# An antibody Fv against the bS18 alanine N-acetyltransferase

This site on the bacterial [ribosomal protein bS18]-alanine N-acetyltransferase posed a mixed chemical problem. Hydrophobic side chains on a helix and neighbouring strands lay among both positive and negative charges, so a binder had to cover greasy surface while accommodating ionic groups.

Target: MNIRASEETDLARILQIENSVFQNSAWTRAMISDELTLNVDRKTWVIDSNKELVGYCMLRYGPNEVHLVNMAVDPSLQKMGIGKKLLIHFLDNIPKYSSAYLEVKRGNFPAIKLYLNAGFKDISIREGYYPDGEDAIVMCLNK

Starting Fv: VH: EVQLQQSGAELVRPGALVKLSCKASGFTITDFRIHWVKQRPEQGLELIGWINARSGKIIYDPKFQDKASITADTSSNTAYLQLSSLTSEDTAVYYCARATLLGLRYWGQGTTLTVSS VL: DIKMTQSPSSMSASLGESVTITCKASRDIYGFLSWYQQKPWKSPKTLIYYEDILQDGVPSRFSGSGSGQDYSLTISSLESDDTATYYCLQAFDKLWTFGSGTKLELK

The predicted pose of the binder on its target:
């Protein structure tokens, strides 16, 4: 498996995974395309298996902080540690003394466990944050 | 450093009203729920209720619905528990605790309330 | 209302031994289970949250496990300072409930 920076040609495959994983909560094609556009304030890491993109994480940067705004793994390849590999890579590639932030659905039990095991701490609650009325857990990791 | 500093011990007469405070430092009270927990002498922990100071949402255990009033003052970063119509059954230690959706994480030192005739 | 059944209510153990305390929820709580230690005349101290995540400053000889309705706290290499009452808490529904507590005494 190989982790690399995204390319704009990855859009179709990322959309396929995005829609498969998030369904009604999936980002639109326009939102994903915007995240893949080269810009100093954002980065998308992708992971390839057998020359096929199988997962991604999308980051937004600010002064001394990074926000993990989207992450998904091909459902057919889940439980193979791909999410953990992406997360470790992301954390290894942010500046020293930066804080990493994310929001996760309260009902996304596997993701909550993944982030806690990586050293993220729950720091805030956003009640009714998601369109379906579900609460978000805000998590932070300090490098 | 996360800290919850509770008000001092209270000695009150039956029928009185008391207001206990829980001042937060090291975090903003609107970012977490504040829970209130009662413990009678040599007894277990009972949840009274909680407040989300950001939304203003408050939840009480039904046993405390007519006994307790939970409020918060975001400008002073302080949560309050008011207890009314006090009886000897209200003699207890009262704790505040900071919570997320994952559980109670940090506890105040407790306030001892004694209701004595 | 989710009912928590904690057992045993009390136990004795020797220094250096390992003990296990259990909590059973009346429904699946998906790992939303915390453990607390309370020494006499002290406030509770958070040991573990979300099934098995250690609170900062808690030694690794405390461990949590479980899934679904059944959860356990294991304390290995018991020290005299571990004499305390231990409580579980479910944090799954809107109104959280504590277990009844387990008093642990070292011989």
């Amino acid at each position: 498996m190989n982790i690399r920076a995204s390319e704009e040609t990855d859009l179709a495959r990322i959309l396929q995974i995005e829609n498969s994983v998030f369904q009604n909560s999936a980002w639109t094609r326009a939102m994903i395309s915007d995240e893949l556009t080269l810009n100093v304030d954002r980065k998308t890491w992708v992971i390839d298996s057998n020359k096929e993109l199988v997962g991604y994480c999308m980051l937004r940067y600010g002064p001394n902080e990074v926000h993990l705004v989207n992450m998904a793994v091909d459902p057919s390849l889940q439980k193979m540690g791909i999410g953990k590999k992406l997360l470790i890579h992301f954390l290894d590639n942010i500046p020293k003394y930066s804080s990493a932030y994310l929001e996760v659905k309260r009902g996304n039990f596997p993701a909550i466990k993944l982030y806690l095991n990586a050293g993220f701490k729950d720091i805030s609650i956003r009640e009714g944050y998601y369109p379906d009325g579900e609460d978000a857990i805000v998590m932070c990791l300090n490098k | 450093e996360v800290q919850l500093q509770q008000s001092g011990a209270e000695l009150v007469r039956p029928g009185a009203l008391v207001k206990l405070s829980c001042k937060a430092s090291g975090f903003t009270i609107t970012d977490f729920r504040i829970h209130w927990v009662k413990q009678r002498p040599e007894q277990g922990l009972e949840l009274i209720g909680w407040i989300n100071a950001r939304s203003g949402k408050i939840i009480y255990d039904p046993k405390f619905q007519d006994k307790a009033s939970i409020t918060a003052d975001t400008s002073s970063n302080t949560a309050y528990l008011q207890l009314s119509s006090l009886t000897s059954e209200d003699t207890a230690v009262y704790y505040c605790a900071r919570a997320t959706l994952l559980g109670l994480r940090y506890w105040g030192q407790g306030t001892t309330l004694t209701v004595s005739s | 209302d989710i009912k928590m059944t904690q057992s045993p209510s009390s136990m004795s153990a020797s220094l250096g031994e390992s003990v296990t305390i259990t909590c059973k929820a009346s429904r699946d709580i998906y790992g939303f289970l915390s453990w607390y230690q309370q020494k006499p005349w002290k406030s509770p101290k958070t040991l573990i949250y979300y099934e098995d995540i250690l609170q900062d400053g808690v030694p690794s000889r405390f461990s949590g496990s479980g899934s679904g309705q059944d959860y356990s706290l294991t304390i290995s290499s018991l020290e005299s300072d571990d004499t305390a009452t231990y409580y579980c808490l479910q944090a799954f529904d809107k109104l959280w409930t504590f277990g009844s507590g387990t008093k642990l005494e070292l011989k």

All structures and binding outcomes here were computed, and none was measured. Numbering runs sequentially along each chain. Binder residues carry VH or VL, and unprefixed residues belong to the target. Each round mutated the template, meaning the best design so far, and was compared with it.

## The VL loops and the VH rim

Round 1 introduced VL A91->S in CDR-L3, and the design ranked worse. The alanine had only grazed R106. Serine added a hydroxyl, but the variant could not be placed reliably, and so slight an original contact offered little explanation. The template stayed.

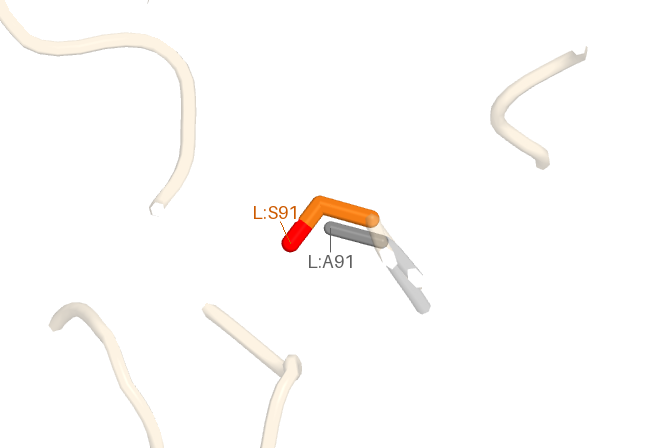
VL A91->S, with no target residue near enough to draw; close-ups show old side chains in gray, new ones in orange and target residues in blue. In every panel, a dashed line is a polar contact in that particular model; the description keeps to bonds found in a majority of the models.

Round 2 combined VH W50->K (CDR-H2), VL Y30->E (CDR-L1) and VL F92->E (CDR-L3). The modelled interface deteriorated sharply, leaving the pose uncertain. VL Y30 had rested against F109, VL F92 had lain against R106 and hydrogen-bonded to it through its own backbone, and VH W50 had brushed E127. Trading aromatic surface for charge probably cost packing, though no single mutation could be blamed. All were discarded.

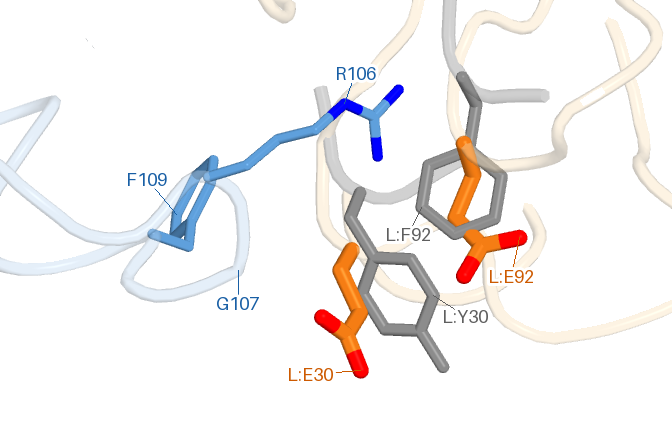
VL F92->E and VL Y30->E, with target R106, G107 and F109.

In round 3, VH R54->L (CDR-H2), VL Y49->D (framework) and VL I53->R (CDR-L2) together ranked far worse and were dropped. No dependable pose emerged. Both VL residues had covered L116, a hydrophobic side chain poorly suited to charged partners. That mismatch may have outweighed any relief from removing the like charge of VH R54 near R126.

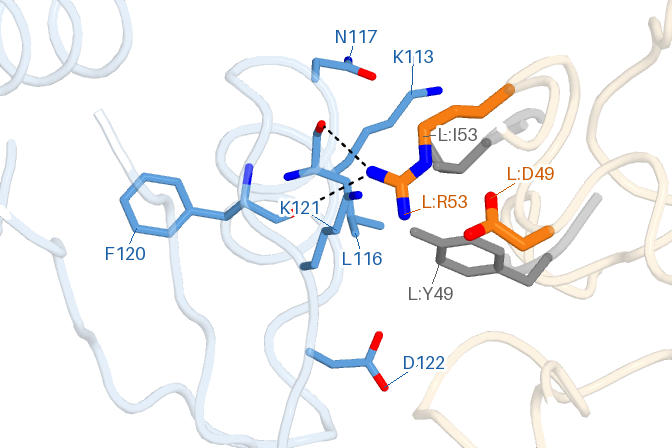
VL I53->R and VL Y49->D, with target K113, L116, N117 and K121.

## The acidic residues D122 and E127

Round 4 tested VH R105->L in CDR-H3, which was predicted to destabilize the complex severely. The arginine had formed a salt bridge with D122, something leucine cannot do. Although the variant's pose was unresolved, this lone substitution suggested that the charge pair mattered. Arginine was retained.

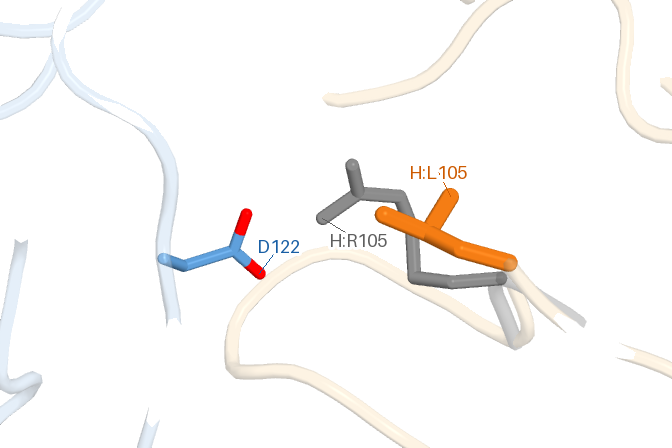
VH R105->L, laid onto the earlier design's pose, with target D122.

Round 5 brought VH D31->N and VH R33->Y in CDR-H1, with VH K57->R in CDR-H2, and the modelled interface improved. VH N31 kept the backbone hydrogen bonds to S124 and I125, adding side-chain bonding and packing with S124. VH Y33 gave up a salt bridge to E127 but hydrogen-bonded to it and lay against both it and I125. VH R57 supplied a salt bridge to E127, which the lysine had scarcely reached, and VH T100 gained contact with I125. Sharing E127 between a ring and a charge may have helped. The trio entered the template.

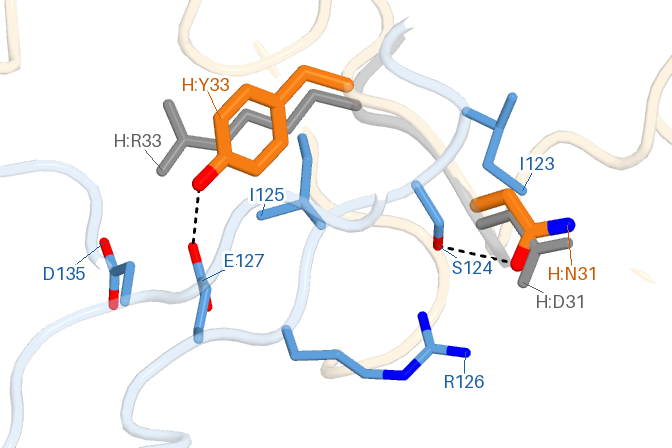
VH D31->N and VH R33->Y, with target S124, I125, R126 and E127.

Round 6 made VH N52->D and VH R57->I in CDR-H2, plus VH L102->F in CDR-H3. The design ranked far worse, had no trustworthy pose and was set aside. E127 had received a hydrogen bond from VH N52 and a salt bridge from VH R57, and the replacements offered a like charge and a hydrocarbon. Phenylalanine may also have crowded the space that leucine filled among I112, L116, D122 and I137.

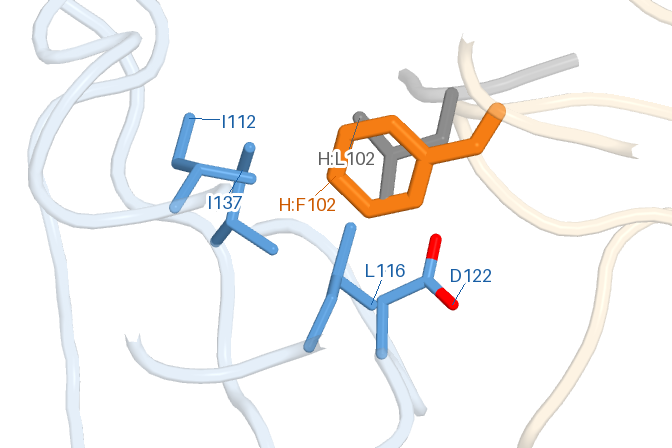
VH L102->F, with target I112, L116, D122 and I137.

## Around F109, R106 and the CDR3 loops

Round 7 tried VL D93->S in CDR-L3, and the ranking was essentially unchanged. Both residues only skimmed R106, so the negative charge apparently contributed little. The template kept its aspartate.

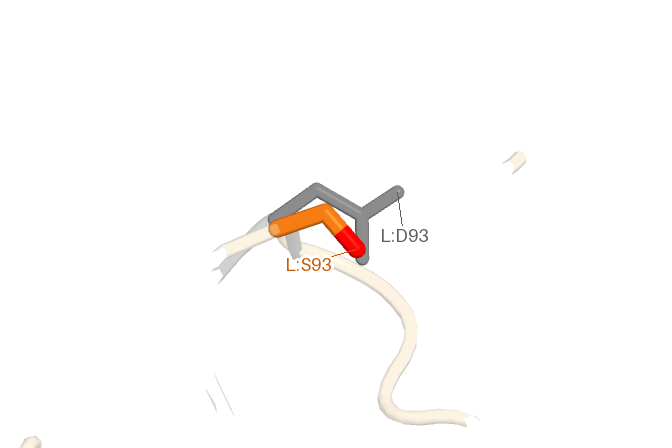
VL D93->S, with no target residue near enough to draw.

Round 8 paired VL Y30->H (CDR-L1) with VL W96->P (CDR-L3) and was predicted to stabilize the complex greatly. Histidine's smaller ring sat against F109, as tyrosine's had, while neither residue at VL 96 touched the target consistently. The contacts did not explain the gain, though proline may have altered the loop's shape. Both mutations were carried forward.

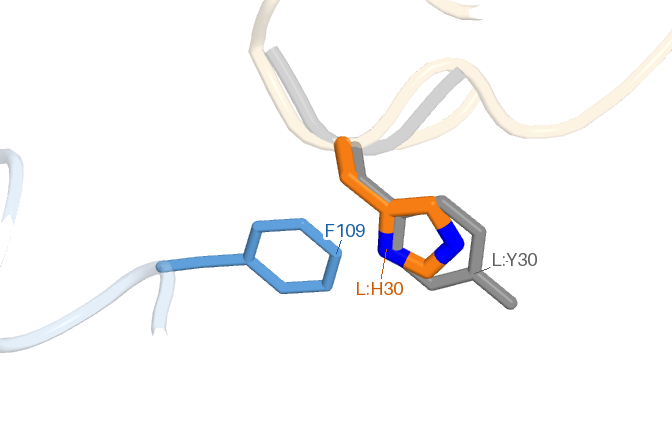
VL Y30->H, with target F109.

With VH L104->P in CDR-H3, round 9 ranked better and became the template. Neither residue made lasting contact with the target. Because proline restricts the backbone, it may have steadied the loop that presented VH L101, VH L102 and VH R105.

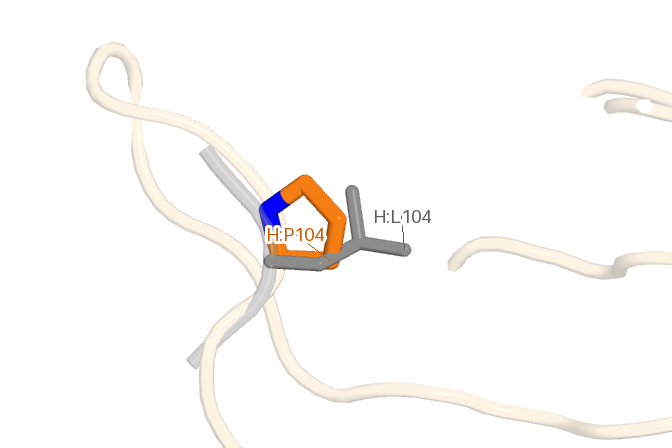
VH L104->P, with no target residue near enough to draw.

## The helix face and the adjoining strand

Round 10 made the framework mutation VL Y49->V, and the modelled interface deteriorated. Tyrosine had reached L116, whereas the shorter valine lost steady contact. Hydrophobicity without reach seemed insufficient, even though VH T100 picked up contact with I125. Tyrosine stayed.

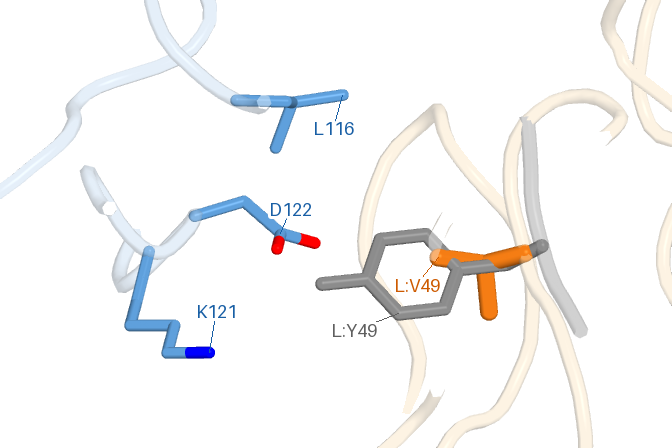
VL Y49->V, with target L116, K121 and D122.

Round 11 combined VH N31->D (CDR-H1), VL E51->D (CDR-L2) and VL F92->Y (CDR-L3), and ranked about level with the template, which was kept. VH D31 held its backbone bond to S124 but lost the packing there and the backbone pairing with I125. The shorter VL D51 no longer formed a salt bridge with K113. VL Y92 preserved the contacts with R106 and F109. A new hydrogen bond from VH R54 to the I125 backbone may have offset the losses.

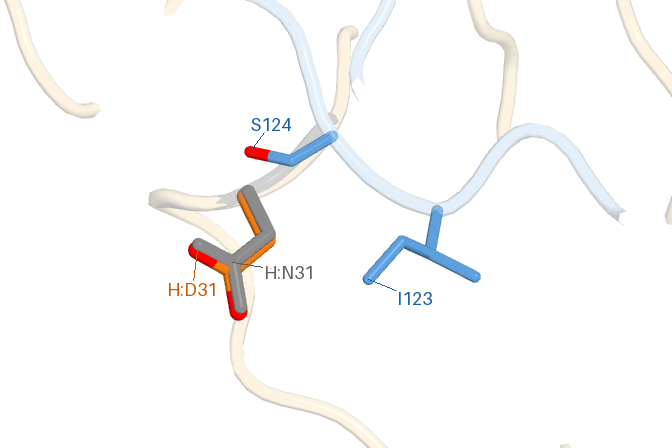
VH N31->D, with target I123 and S124.

Round 12 introduced VL Y49->F alongside the CDR-L2 mutations VL Y50->F and VL D56->L, with no appreciable change in predicted stability. VL F49 still covered L116. VL F50 kept its packing against I112, K113 and L116 and its backbone bond to K113, but lost the hydrogen bond to the F109 backbone. The VL D56 salt bridge to K121 also disappeared, as did the VH N31 backbone bond to S124. The rings thus seemed more important than their hydroxyls. The template stood.

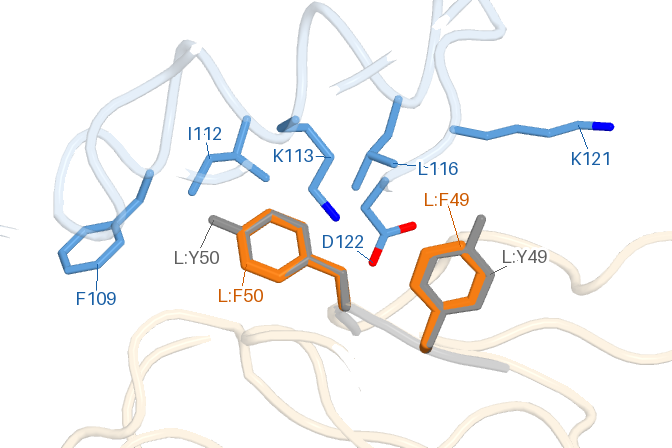
VL Y50->F and VL Y49->F, with target F109, I112, K113 and L116.

In round 13, VH N31->S (CDR-H1) and VH T100->F (CDR-H3) were predicted to destabilize the complex strongly, and neither was kept. The variant's placement was uncertain. VH T100 had nestled against D122 and hydrogen-bonded to it, a role ill suited to a bulky ring without a hydroxyl. Serine may also have disturbed the contacts of VH N31 with S124 and I125.

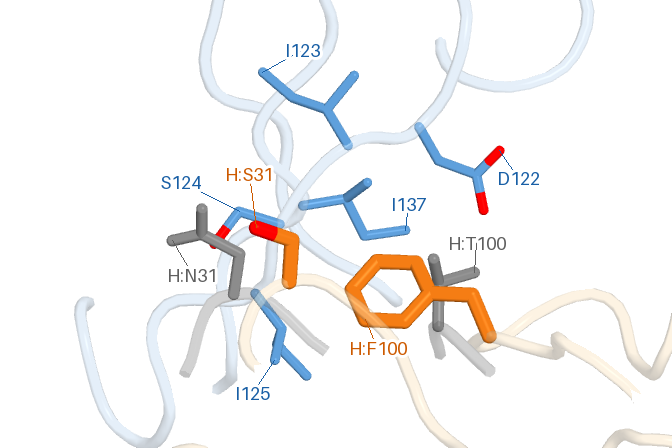
VH T100->F and VH N31->S, with target D122, S124 and I125.

## The flanks at E127, K113 and R126

Round 14 joined VH R57->L (CDR-H2) with VL D52->T (CDR-L2), and the design ranked far worse. Their respective salt bridges to E127 and K113 dwindled to glancing contacts, and VL Y50 lost its hydrogen bonds to F109 and K113. A new bond from VH S55 to E127 apparently could not compensate for neutralizing both flanks. The template kept both charges.

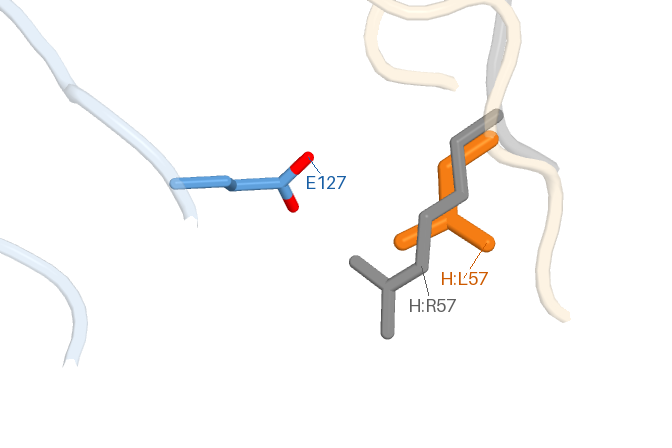
VH R57->L, with target E127.

Round 15 tested VH N31->T (CDR-H1) with VL Y50->W and VL D56->Q (CDR-L2). The modelled interface deteriorated markedly, so the template was unchanged. Threonine retained only the backbone bond to S124, and glutamine lost the K121 salt bridge. Tryptophan lay against F109, I112 and L116 but gave up K113 and the hydrogen bond to F109. Packing also vanished between VH L102 and I137, VL Y49 and L116, and VL F92 and R106. Since losing the K121 bridge had been tolerated before, the larger ring prying the surfaces apart was a plausible, unproven cause.

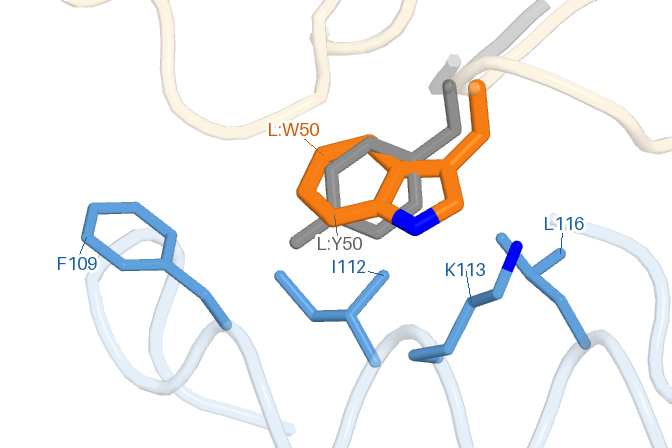
VL Y50->W, with target F109, I112, K113 and L116.

Round 16 made VH R54->F in CDR-H2, and the design ranked much as before. The like charge beside R126 was gone, but phenylalanine found no stable contact, suggesting that the repulsion had cost little. The mutation was not adopted.

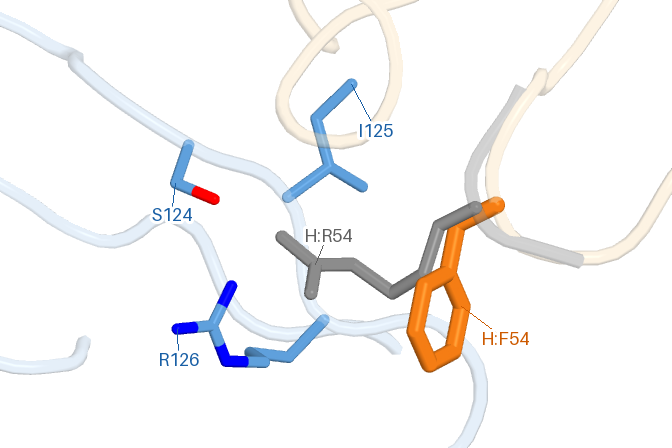
VH R54->F, with target S124, I125 and R126.

## The whole interface

The best design was the template from round 9, carrying VH D31->N, VH R33->Y, VH K57->R, VH L104->P, VL Y30->H and VL W96->P. It ranked far better than the start, and its interface was predicted with confidence.

Final Fv: VH: EVQLQQSGAELVRPGALVKLSCKASGFTITNFYIHWVKQRPEQGLELIGWINARSGRIIYDPKFQDKASITADTSSNTAYLQLSSLTSEDTAVYYCARATLLGPRYWGQGTTLTVSS VL: DIKMTQSPSSMSASLGESVTITCKASRDIHGFLSWYQQKPWKSPKTLIYYEDILQDGVPSRFSGSGSGQDYSLTISSLESDDTATYYCLQAFDKLPTFGSGTKLELK

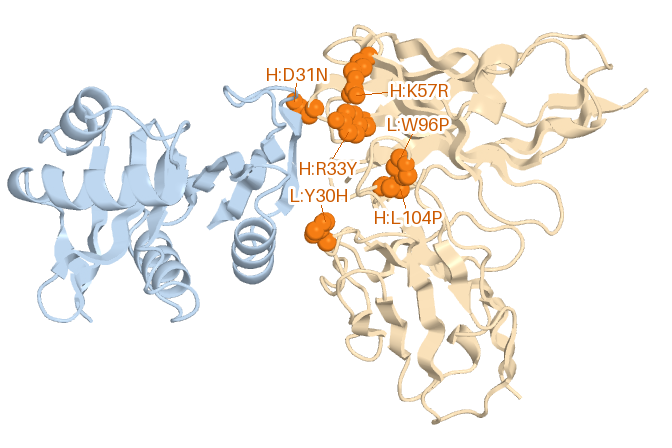
The final complex, with the target in pale blue, the binder in pale orange and side chains that differ from the start as orange spheres.

The predictions favored a hydrophobic centre bordered by matched polar groups. The helix face took rings at VL 30, 32 and 92 around F109, tyrosine or phenylalanine at VL 49 and 50, and VL I53 against L116. VH L101 and VH L102 covered the neighbouring hydrophobic surface, including I137.

The clearest charge preference was VH R105 opposite D122, supported by the small hydroxyl-bearing VH T100. Grouped mutations also favored VH Y33, VH N52 and VH R57 around E127, VH N31 along the strand, and an acid at VL 52 facing K113. Prolines at VH 104 and, less separably, VL 96 accompanied gains without steady target contact, while the charges at VH 54, VL 56 and VL 93 appeared dispensable.

The predictions argued against putting charges on the hydrophobic patches, shortening VL 49 or removing the partners of D122, E127 and K113 described above. More tentatively, they disfavored extra bulk at VH 100, VH 102 and VL 50.